# Fitting a minibinder to a bacterial oxidoreductase

A leucine sits on one helix of the target, offering a greasy patch among polar neighbors: serines, a glutamine and an aspartate. Beside the helix runs a strand with backbone groups available for hydrogen bonding. The target is an SDR family NAD(P)-dependent oxidoreductase from Actinomycetota, and the binder has 90 residues.

Target sequence: MSLSHSDKTALITGATSGIGLYTARELVSAGWRVVGTARTPSQADGLLRDVPGVEVLVADFTEPESASLLISQTLDLLGQAPYALVNNAGFAAPGAIEDVESAYAAEQVRVNLFIPAELIRGFLPSMRSRGSGRIVNISSVSGRVAAPFLGWYSASKFALEALSDALRVELTGSGIHVSLVEPASFSSNIWSKAGTQLPTTGPHQKIYKKAARLVHAEYPEPTPVARVIRDAIESDSPRTRYLVGKGTGAIPYVRLLPAKMIDSFVAITFGLKRPPLLMRLLTKRSTRG

Starting binder: MADFKKKTFSLTDEVTATLFFKKRAPGKSMEDNLASVTFKNPKGRLLSSSQGPSTASAKEISDTDDEVIYSFDFKGETKEKTLTREEYEA

Here is the predicted structure of the unmutated complex.
């Protein structure tokens, strides 16, 4: 990368934990001026302690005008758009489509899709005037293959994928690059929260009860994702998509299969359907050994 | 997209504060229009910020025909800054 020292600036939304936190660390250690967002002043204090050298703006994207305020604050602070915008803030509202309240589903779409879009809109004029920039949108494998009991989350990430593809073409010849980062993630933490917030009766109660007892799965390893985000920012030829995680090589090809085959595979993966006999024998041997 | 009006104050030789105001709605108090405050050092590095009406880091304490007074709280120290009516309206 041939950027001058003063041009190495990045804004990372949702920087207080997980991928956002590790990305902030990765970029600060690489000499970037990093501005991270935190939802609360207490979380901002934590981020300042966790990443020496980071700058923190408080932004709660559930509040009206929070994105436009963040744009104004960032432009005031940096004098121009950040070189890199990392749209990482987001959340998942677990539950069957029928079990997630409409207002909560809408809020998930707003935070995961509309906020990134608004930030992009706000920074693009400055990025275009500069003739350079990096937009890195944190998606998910759930943005490539829909996940049951995360249908609203998947919808928001599918939409982010489509928006990013359209934007990338619109920016042809501009010097601004758009990358999607698609971590393979499945966290039983969403299931533990689901168990406390989901119906105790109805057609899904058995699955919700099982999920609530499994509280130990972690989010994807943040370090490999942070390194990929850094590559998307620093590379002269960033990739359009970065799938991150074991077993993701097949993800781009899944939707070429008949829907019934995809449904069966997904149902088995999420424990809604028993695996074929051979798979059961292999699984039984593994769990006993 | 909402534009924010800014007012910047030198609180000390080492700290500059910038207030961000949203467009004033009819019937709303001035405190309702204050959206955020940032505090920066002389090199332009961000020291702290707050957002939303619940912040205690900056607030309007007087609004008369002649002047507007803001109180800033930074690291436990309180500073007051006065704008004439003309400066406030600018």
């Amino acid at each position: 990368m041939s950027l001058s020292h003063s041009d190495k600036t990045a804004l990372i939304t949702g920087a207080t934990s997980g991928i956002g936190l590790y990305t902030a660390r990765e970029l600060v250690s690489a000499g970037w001026r990093v501005v991270g967002t935190a939802r609360t002043p207490s979380q901002a204090d934590g981020l300042l302690r966790d990443v020496p050298g980071v700058e923190v703006l408080v932004a709660d994207f559930t509040e009206p005008e929070s994105a436009s305020l963040l744009i104004s604050q960032t432009l005031d602070l940096l004098g121009q758009a950040p070189y890199a915008l990392v749209n990482n803030a987001g959340f998942a509202a677990p539950g069957a489509i029928e079990d997630v309240e409409s207002a909560y589903a809408a809020e998930q779409v707003r935070v995961n899709l509309f906020i990134p879009a608004e930030l992009i809109r706000g920074f693009l004029p400055s990025m275009r005037s500069r003739g350079s920039g990096r937009i890195v949108n944190i998606s998910s494998v759930s943005g490539r293959v829909a996940a049951p009991f995360l249908g609203w989350y998947s919808a928001s990430k599918f939409a982010l994928e489509a928006l990013s593809d359209a934007l990338r073409v619109e920016l042809t010849g501009s010097g601004i690059h758009v990358s999607l980062v698609e971590p393979a993630s499945f966290s039983s933490n969403i299931w533990s929260k689901a168990g406390t917030q989901l119906p105790t009766t109805g057609p899904h109660q058995k699955i919700y009860k099982k999920a609530a007892r499994l509280v130990h799965a972690e989010y994807p390893e943040p370090t490999p994702v942070a390194r990929v985000i850094r590559d998307a920012i620093e590379s002269d030829s960033p990739r359009t998509r970065y799938l991150v995680g074991k077993g993701t090589g097949a993800i781009p090809y899944v939707r070429l299969l008949p829907a019934k085959m995809i449904d069966s595979f997904v149902a088995i993966t999420f424990g809604l359907k028993r695996p074929p006999l051979l798979m059961r024998l292999l699984t039984k041997r593994s769990t006993r050994g | 997209m909402a534009d924010f009006k800014k007012k910047t104050f030198s609180l000390t030789d080492e700290v500059t504060a910038t207030l961000f105001f949203k467009k004033r709605a009819p019937g709303k108090s001035m405190e309702d229009n204050l959206a955020s405050v940032t505090f920066k050092n002389p090199k332009g590095r961000l020291l702290s910020s707050s957002q939303g009406p619940s912040t205690a880091s900056a607030k309007e304490i007087s609004d008369t025909d002649d002047e507007v007074i803001y109180s800033f709280d930074f690291k436990g120290e309180t500073k007051e800054k006065t704008l004439t009516r003309e400066e406030y309206e600018a």

All structures and binding effects here are computed rather than measured, and may be mistaken. Each candidate carries substitutions in the binder and is compared with the reference, the best design so far.

1. What would you expect Phe4Ala/Thr18Glu to do to binding? It is predicted to weaken it greatly. In the reference, the loop residue Phe4 rests on the target's Ser68, Leu69 and Ser72, while Thr18, on the second strand, grazes target Asp76. The candidate has no reliable pose. Losing the ring and placing an acid near an aspartate could both hurt, and their effects cannot be separated.

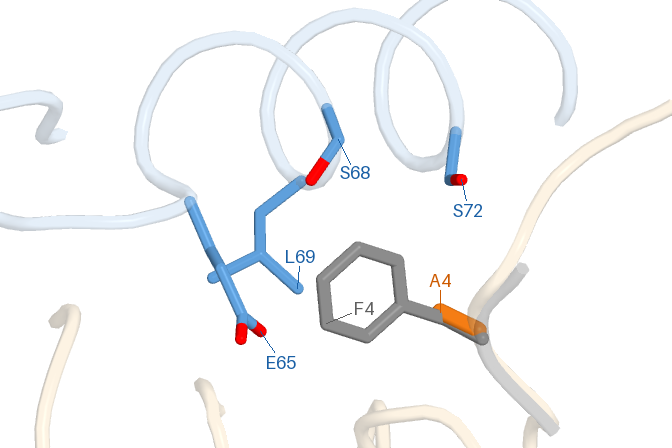
Phe4Ala beside target Glu65, Ser68, Leu69 and Ser72, with the old side chain in gray, the new one in orange and target residues in blue. Throughout, dashed lines are the polar contacts of just the one model drawn; the discussion ignores those that don't recur across predictions.

2. Does Lys79Tyr bind more tightly than the reference? No, about as tightly, by prediction. Neither side chain at this position on the seventh strand keeps contact with the target, which probably explains why trading a charge for a ring matters so little.

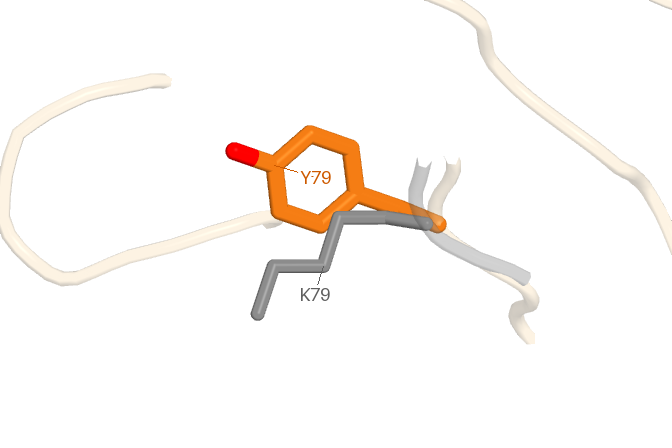
Lys79Tyr, with no target residue near enough to draw.

3. How does Phe4Trp/Asn33Gln/Gln51Glu affect affinity? There is no discernible predicted effect. Trp4 covers the same target residues as phenylalanine and adds hydrogen bonds to Ser68. Among the binder's other loop residues, Gln33 stays out of contact, and Glu51 still lies against target Val58 and Leu69. Binder Lys22 reaches target Glu65, while binder Ala35 leaves Leu69. A larger ring seems to fit, but the set is not kept.

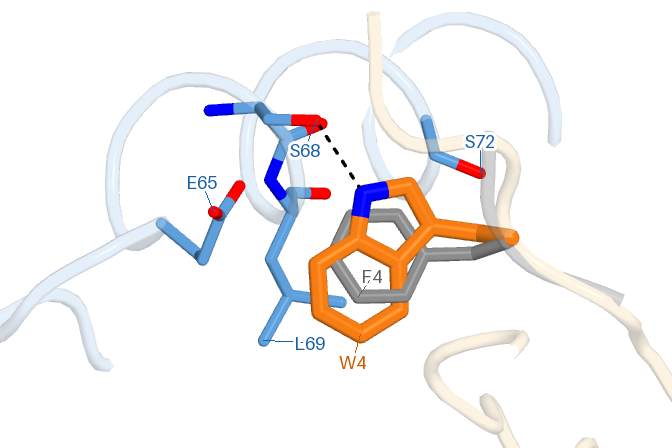
Phe4Trp with target Glu65, Ser68, Leu69 and Ser72.

4. What should Phe4Gln/Gly44Asp do to the strength of binding? Weaken it, the prediction says. Gln4 touches only target Ser72, giving up Ser68 and Leu69, and binder Lys6 stops packing against target Asp76. In its loop, Asp44 preserves glycine's backbone hydrogen bond to target Arg33. The uncovered leucine is a plausible cause, though replacing a flexible glycine may also cost something.

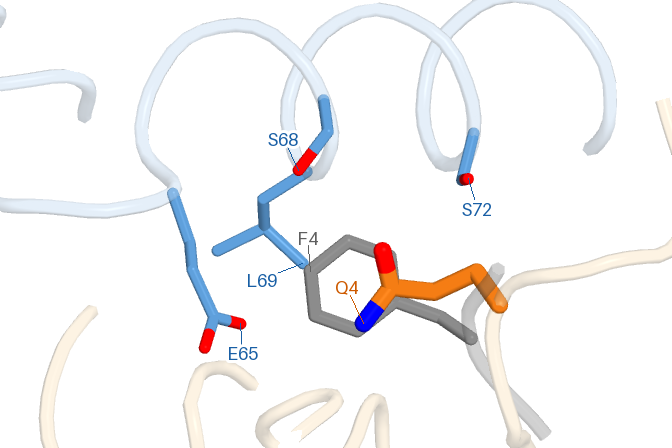
Phe4Gln alongside target Glu65, Ser68, Leu69 and Ser72.

5. Is Ser36Lys/Leu46His a tighter binder than the reference? No, it is predicted to bind far less tightly. Ser36, on the third strand, sits against target Leu69 and hydrogen-bonds to Gln73. The loop residue Leu46 nestles among target Glu55, Val56, Leu57 and Leu77, with a backbone hydrogen bond to Glu55. No dependable pose emerges for the candidate. Lysine may crowd the helix, or histidine may be too polar for the leucine patch.

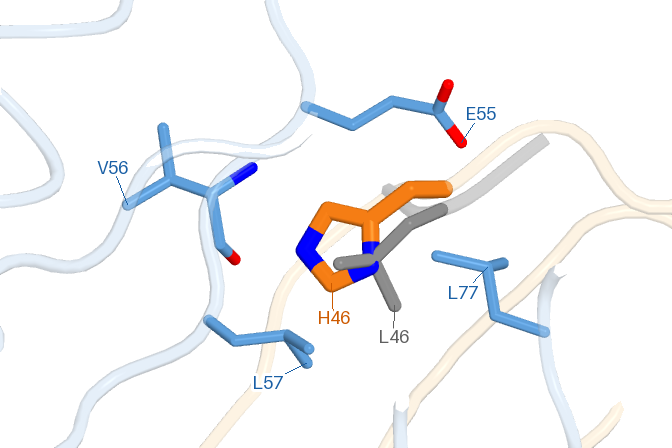
Leu46His laid onto the reference pose, with target Glu55, Val56, Leu57 and Leu77.

6. What effect does Ser48Thr/Thr55Asn have on affinity? Predicted affinity increases, and this becomes the reference. Neither position 48, in a loop, nor 55, on the fourth strand, holds a steady target contact before or after. Binder Gln51 trades packing on target Leu69 for a hydrogen bond to Gln73, while binder Leu46 loses target Val56 and binder Ser49 loses its bond to the backbone of target Val58. These contacts do not readily explain the gain.

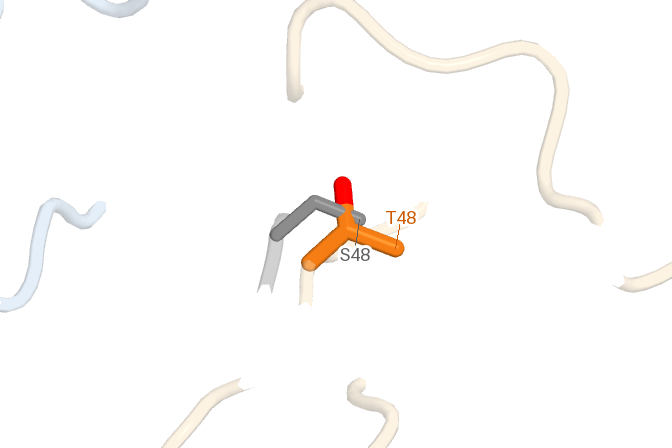
Ser48Thr, with no target residue in drawing range.

7. What would you expect from Thr18Glu/Phe20Gln/Ser36Asn? Much weaker predicted binding. On the second strand, Phe20 spans the target's Leu69, Ser72, Gln73 and Asp76, whereas Gln20 holds none of them. Glu18 has no lasting contact, Asn36 keeps the hydrogen bond to Gln73 but loses Leu69, and the binder docks differently. Lost hydrophobic cover is a likely factor, although Thr18Glu has now appeared in two large setbacks and may share the blame.

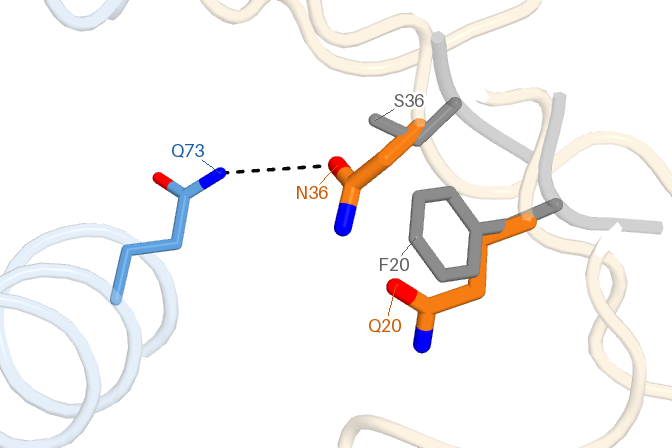
Phe20Gln and Ser36Asn near target Gln73, with the old binder laid onto the candidate's pose.

8. Does Pro53Arg tighten binding? No, the modelled binding is weaker. The loop proline leans on target Asp45, and arginine, despite its complementary charge, finds no steady partner. Binder Phe20 also loses target Leu69 and binder Gln51 loses target Val58, though binder Thr38, Leu46 and Ser49 pick up contacts. Proline's rigidity may help shape this loop.

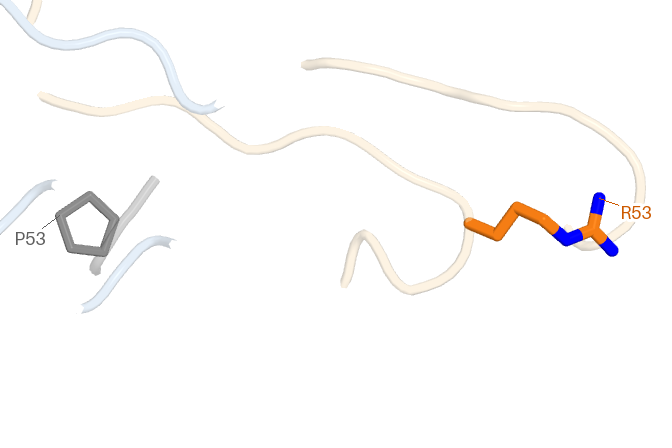
Pro53Arg, with the old binder laid onto the candidate's pose and no target residue close enough to show.

9. How does affinity respond to Met1Arg/Arg45Lys? It is computed to decrease. Met1 lies against target Arg121 and Gly122, a contact that Arg1 loses, perhaps through charge repulsion. The loop residue Arg45, though close to the like-charged target Arg33, forms a salt bridge with target Glu55 and a hydrogen bond to the backbone of Gly53. Lys45 merely rests on Glu55, suggesting that arginine's broad, branched tip matters beyond its charge. Binder Lys22 also loses its salt bridge to target Glu65, and binder Gln51 loses contacts. Either substitution could be responsible.

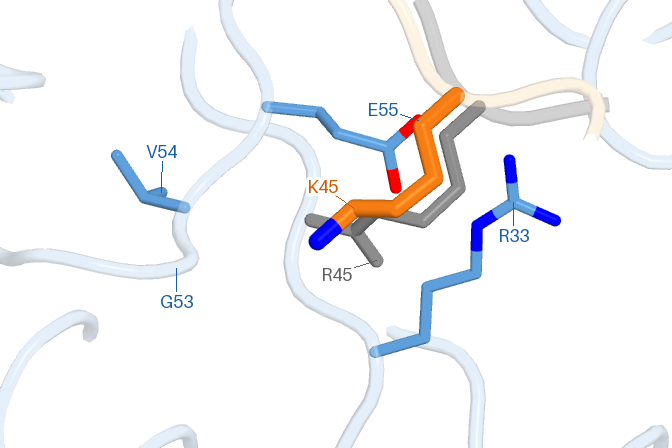
Arg45Lys with target Arg33, Gly53, Val54 and Glu55.

10. What is Thr12Glu likely to do to binding? It is predicted to strengthen it, and the candidate becomes the reference. This first-strand position has no steady target contact with either side chain, but the pose shifts. Binder Lys28 gains a salt bridge with target Glu65, and binder Leu34 settles onto Glu65 and Leu69, while binder Gln51 releases target Val58 and Gln73. The benefit may come from this new grip on the helix, though how Glu12 brings it about is unclear.

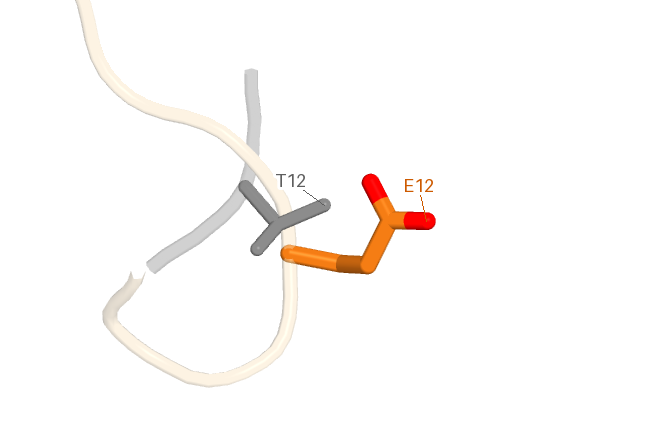
Thr12Glu, with the old binder laid onto the candidate's pose and no target residue nearby to draw.

11. Does Ala56Val bind more tightly than the reference? No, far less tightly, according to the prediction. Neither residue at this fourth-strand position keeps contact with the target. Yet binder Lys28 loses target Glu65, binder Leu34 loses Leu69, and binder Ser54 loses a hydrogen bond to the backbone of target Val56. Binder Thr48 gains a contact with target Leu48. The branched valine may disturb how the binder sits, at least in this sequence context.

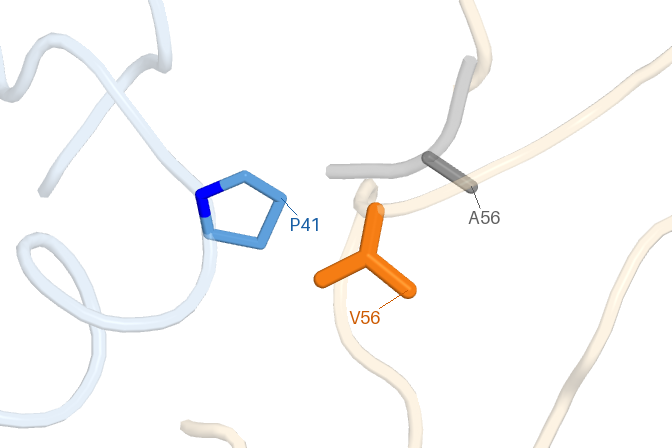
Ala56Val near target Pro41.

12. What does Ala56Val/Ser57Pro/Lys79Arg do to affinity? Predicted affinity rises, and all three substitutions carry forward. None of these strand positions has a steady target contact before or after, and the one addition is a hydrogen bond from binder Ser49 to target Asp45. The valine that was so costly alone is evidently accommodated here. Its new neighbor, proline, might reshape the backbone, but no candidate separates it from Lys79Arg.

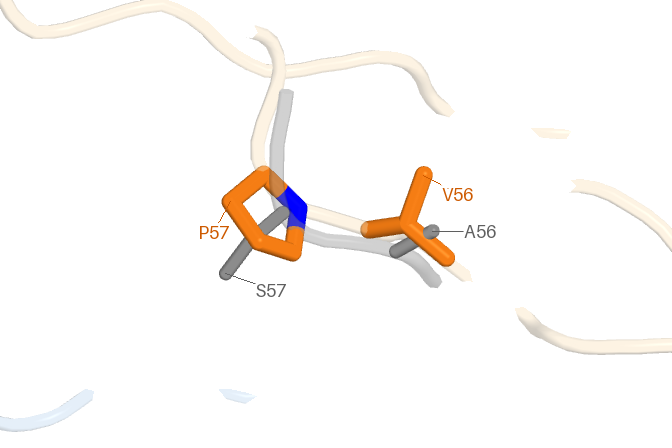
Ala56Val and Ser57Pro, with no target residue close enough to draw.

13. Would you expect Leu34Phe/Ser36Asp to change the strength of binding? Probably not, going by the prediction. In its loop, Phe34 retains leucine's contacts with target Glu65 and Leu69 and adds Ser66. Asp36, like serine, touches Leu69 and hydrogen-bonds to Gln73. Both seem to do the jobs of the residues they replace, and the reference stands.

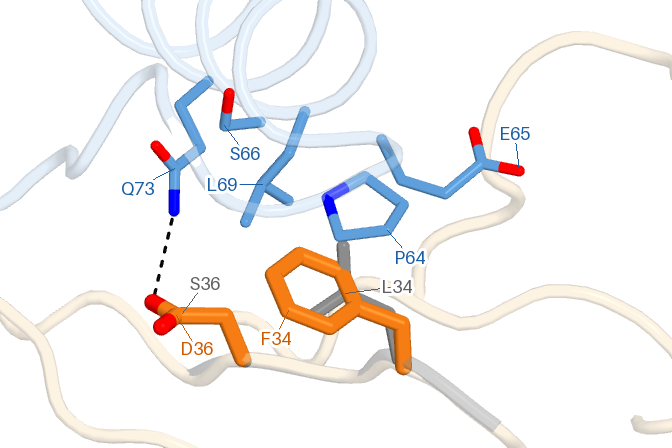
Leu34Phe and Ser36Asp with target Pro64, Glu65, Ser66, Leu69 and Gln73.

14. Does Thr48Ser make binding tighter? No, it is modelled as about equally tight, so threonine stays. Both side chains only brush target Leu48, though binder Ser49 loses its hydrogen bond to target Asp45. This reversal hints that Thr55Asn mattered more in the sixth candidate, but the surrounding sequence has changed since then.

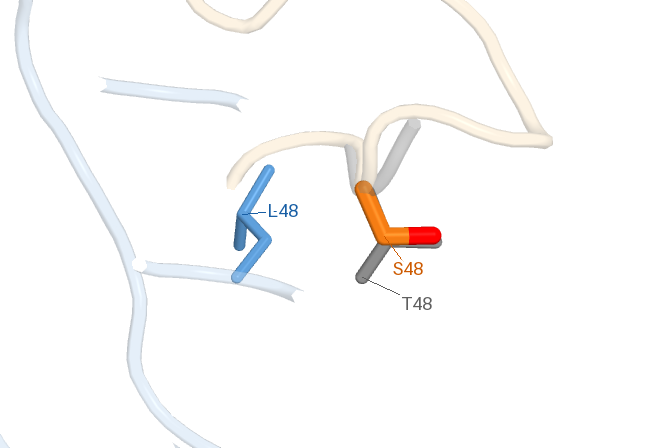
Thr48Ser beside target Leu48.

The best design is the twelfth candidate, carrying Thr12Glu/Ser48Thr/Thr55Asn/Ala56Val/Ser57Pro/Lys79Arg. It is predicted to bind far better than the start, with a confidently modelled interface.

Final binder: MADFKKKTFSLEDEVTATLFFKKRAPGKSMEDNLASVTFKNPKGRLLTSSQGPSNVPAKEISDTDDEVIYSFDFKGETREKTLTREEYEA

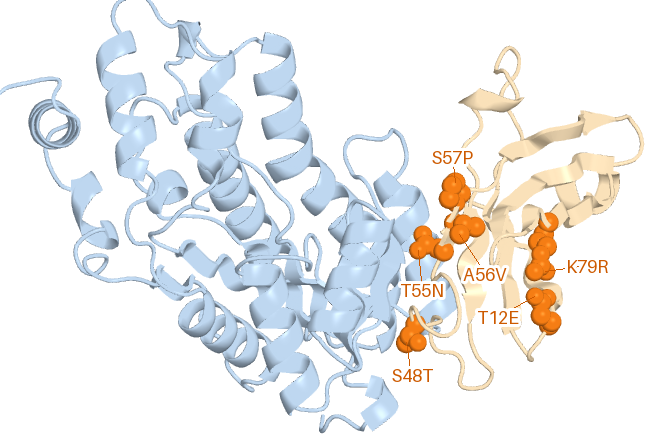
The final complex, with the target in pale blue, the binder in pale orange and side chains that differ from the start as orange spheres.

So what does this target want? Along its helix, the predictions favor hydrophobic cover for Leu69, supplied by aromatic rings at binder positions 4 and 20 and leucine or phenylalanine at 34. A small polar side chain at 36 pairs with target Gln73. Positive charges meet the flanking acids: binder Lys22 and Lys28 at Glu65, and binder Lys6 and Lys40 at Asp76.

Along the target's strand, they favor binder Arg45 against Glu55 and binder Leu46 against Leu57 and the nearby helical Leu77. Binder Ser54 and Asn55 end up hydrogen-bonding to the backbone of target Val56 and Val58, respectively, and Pro53 is worth keeping.

The predictions discourage stripping the rings, putting an acid at 18, a lysine at 36 or 45, or a histidine at 46, though these were all tried only in combination. They also discourage Ala56Val without its companions. Every gain came from positions with no steady target contact at the time, so the predictions favor preserving the central contacts while varying the residues that may position them.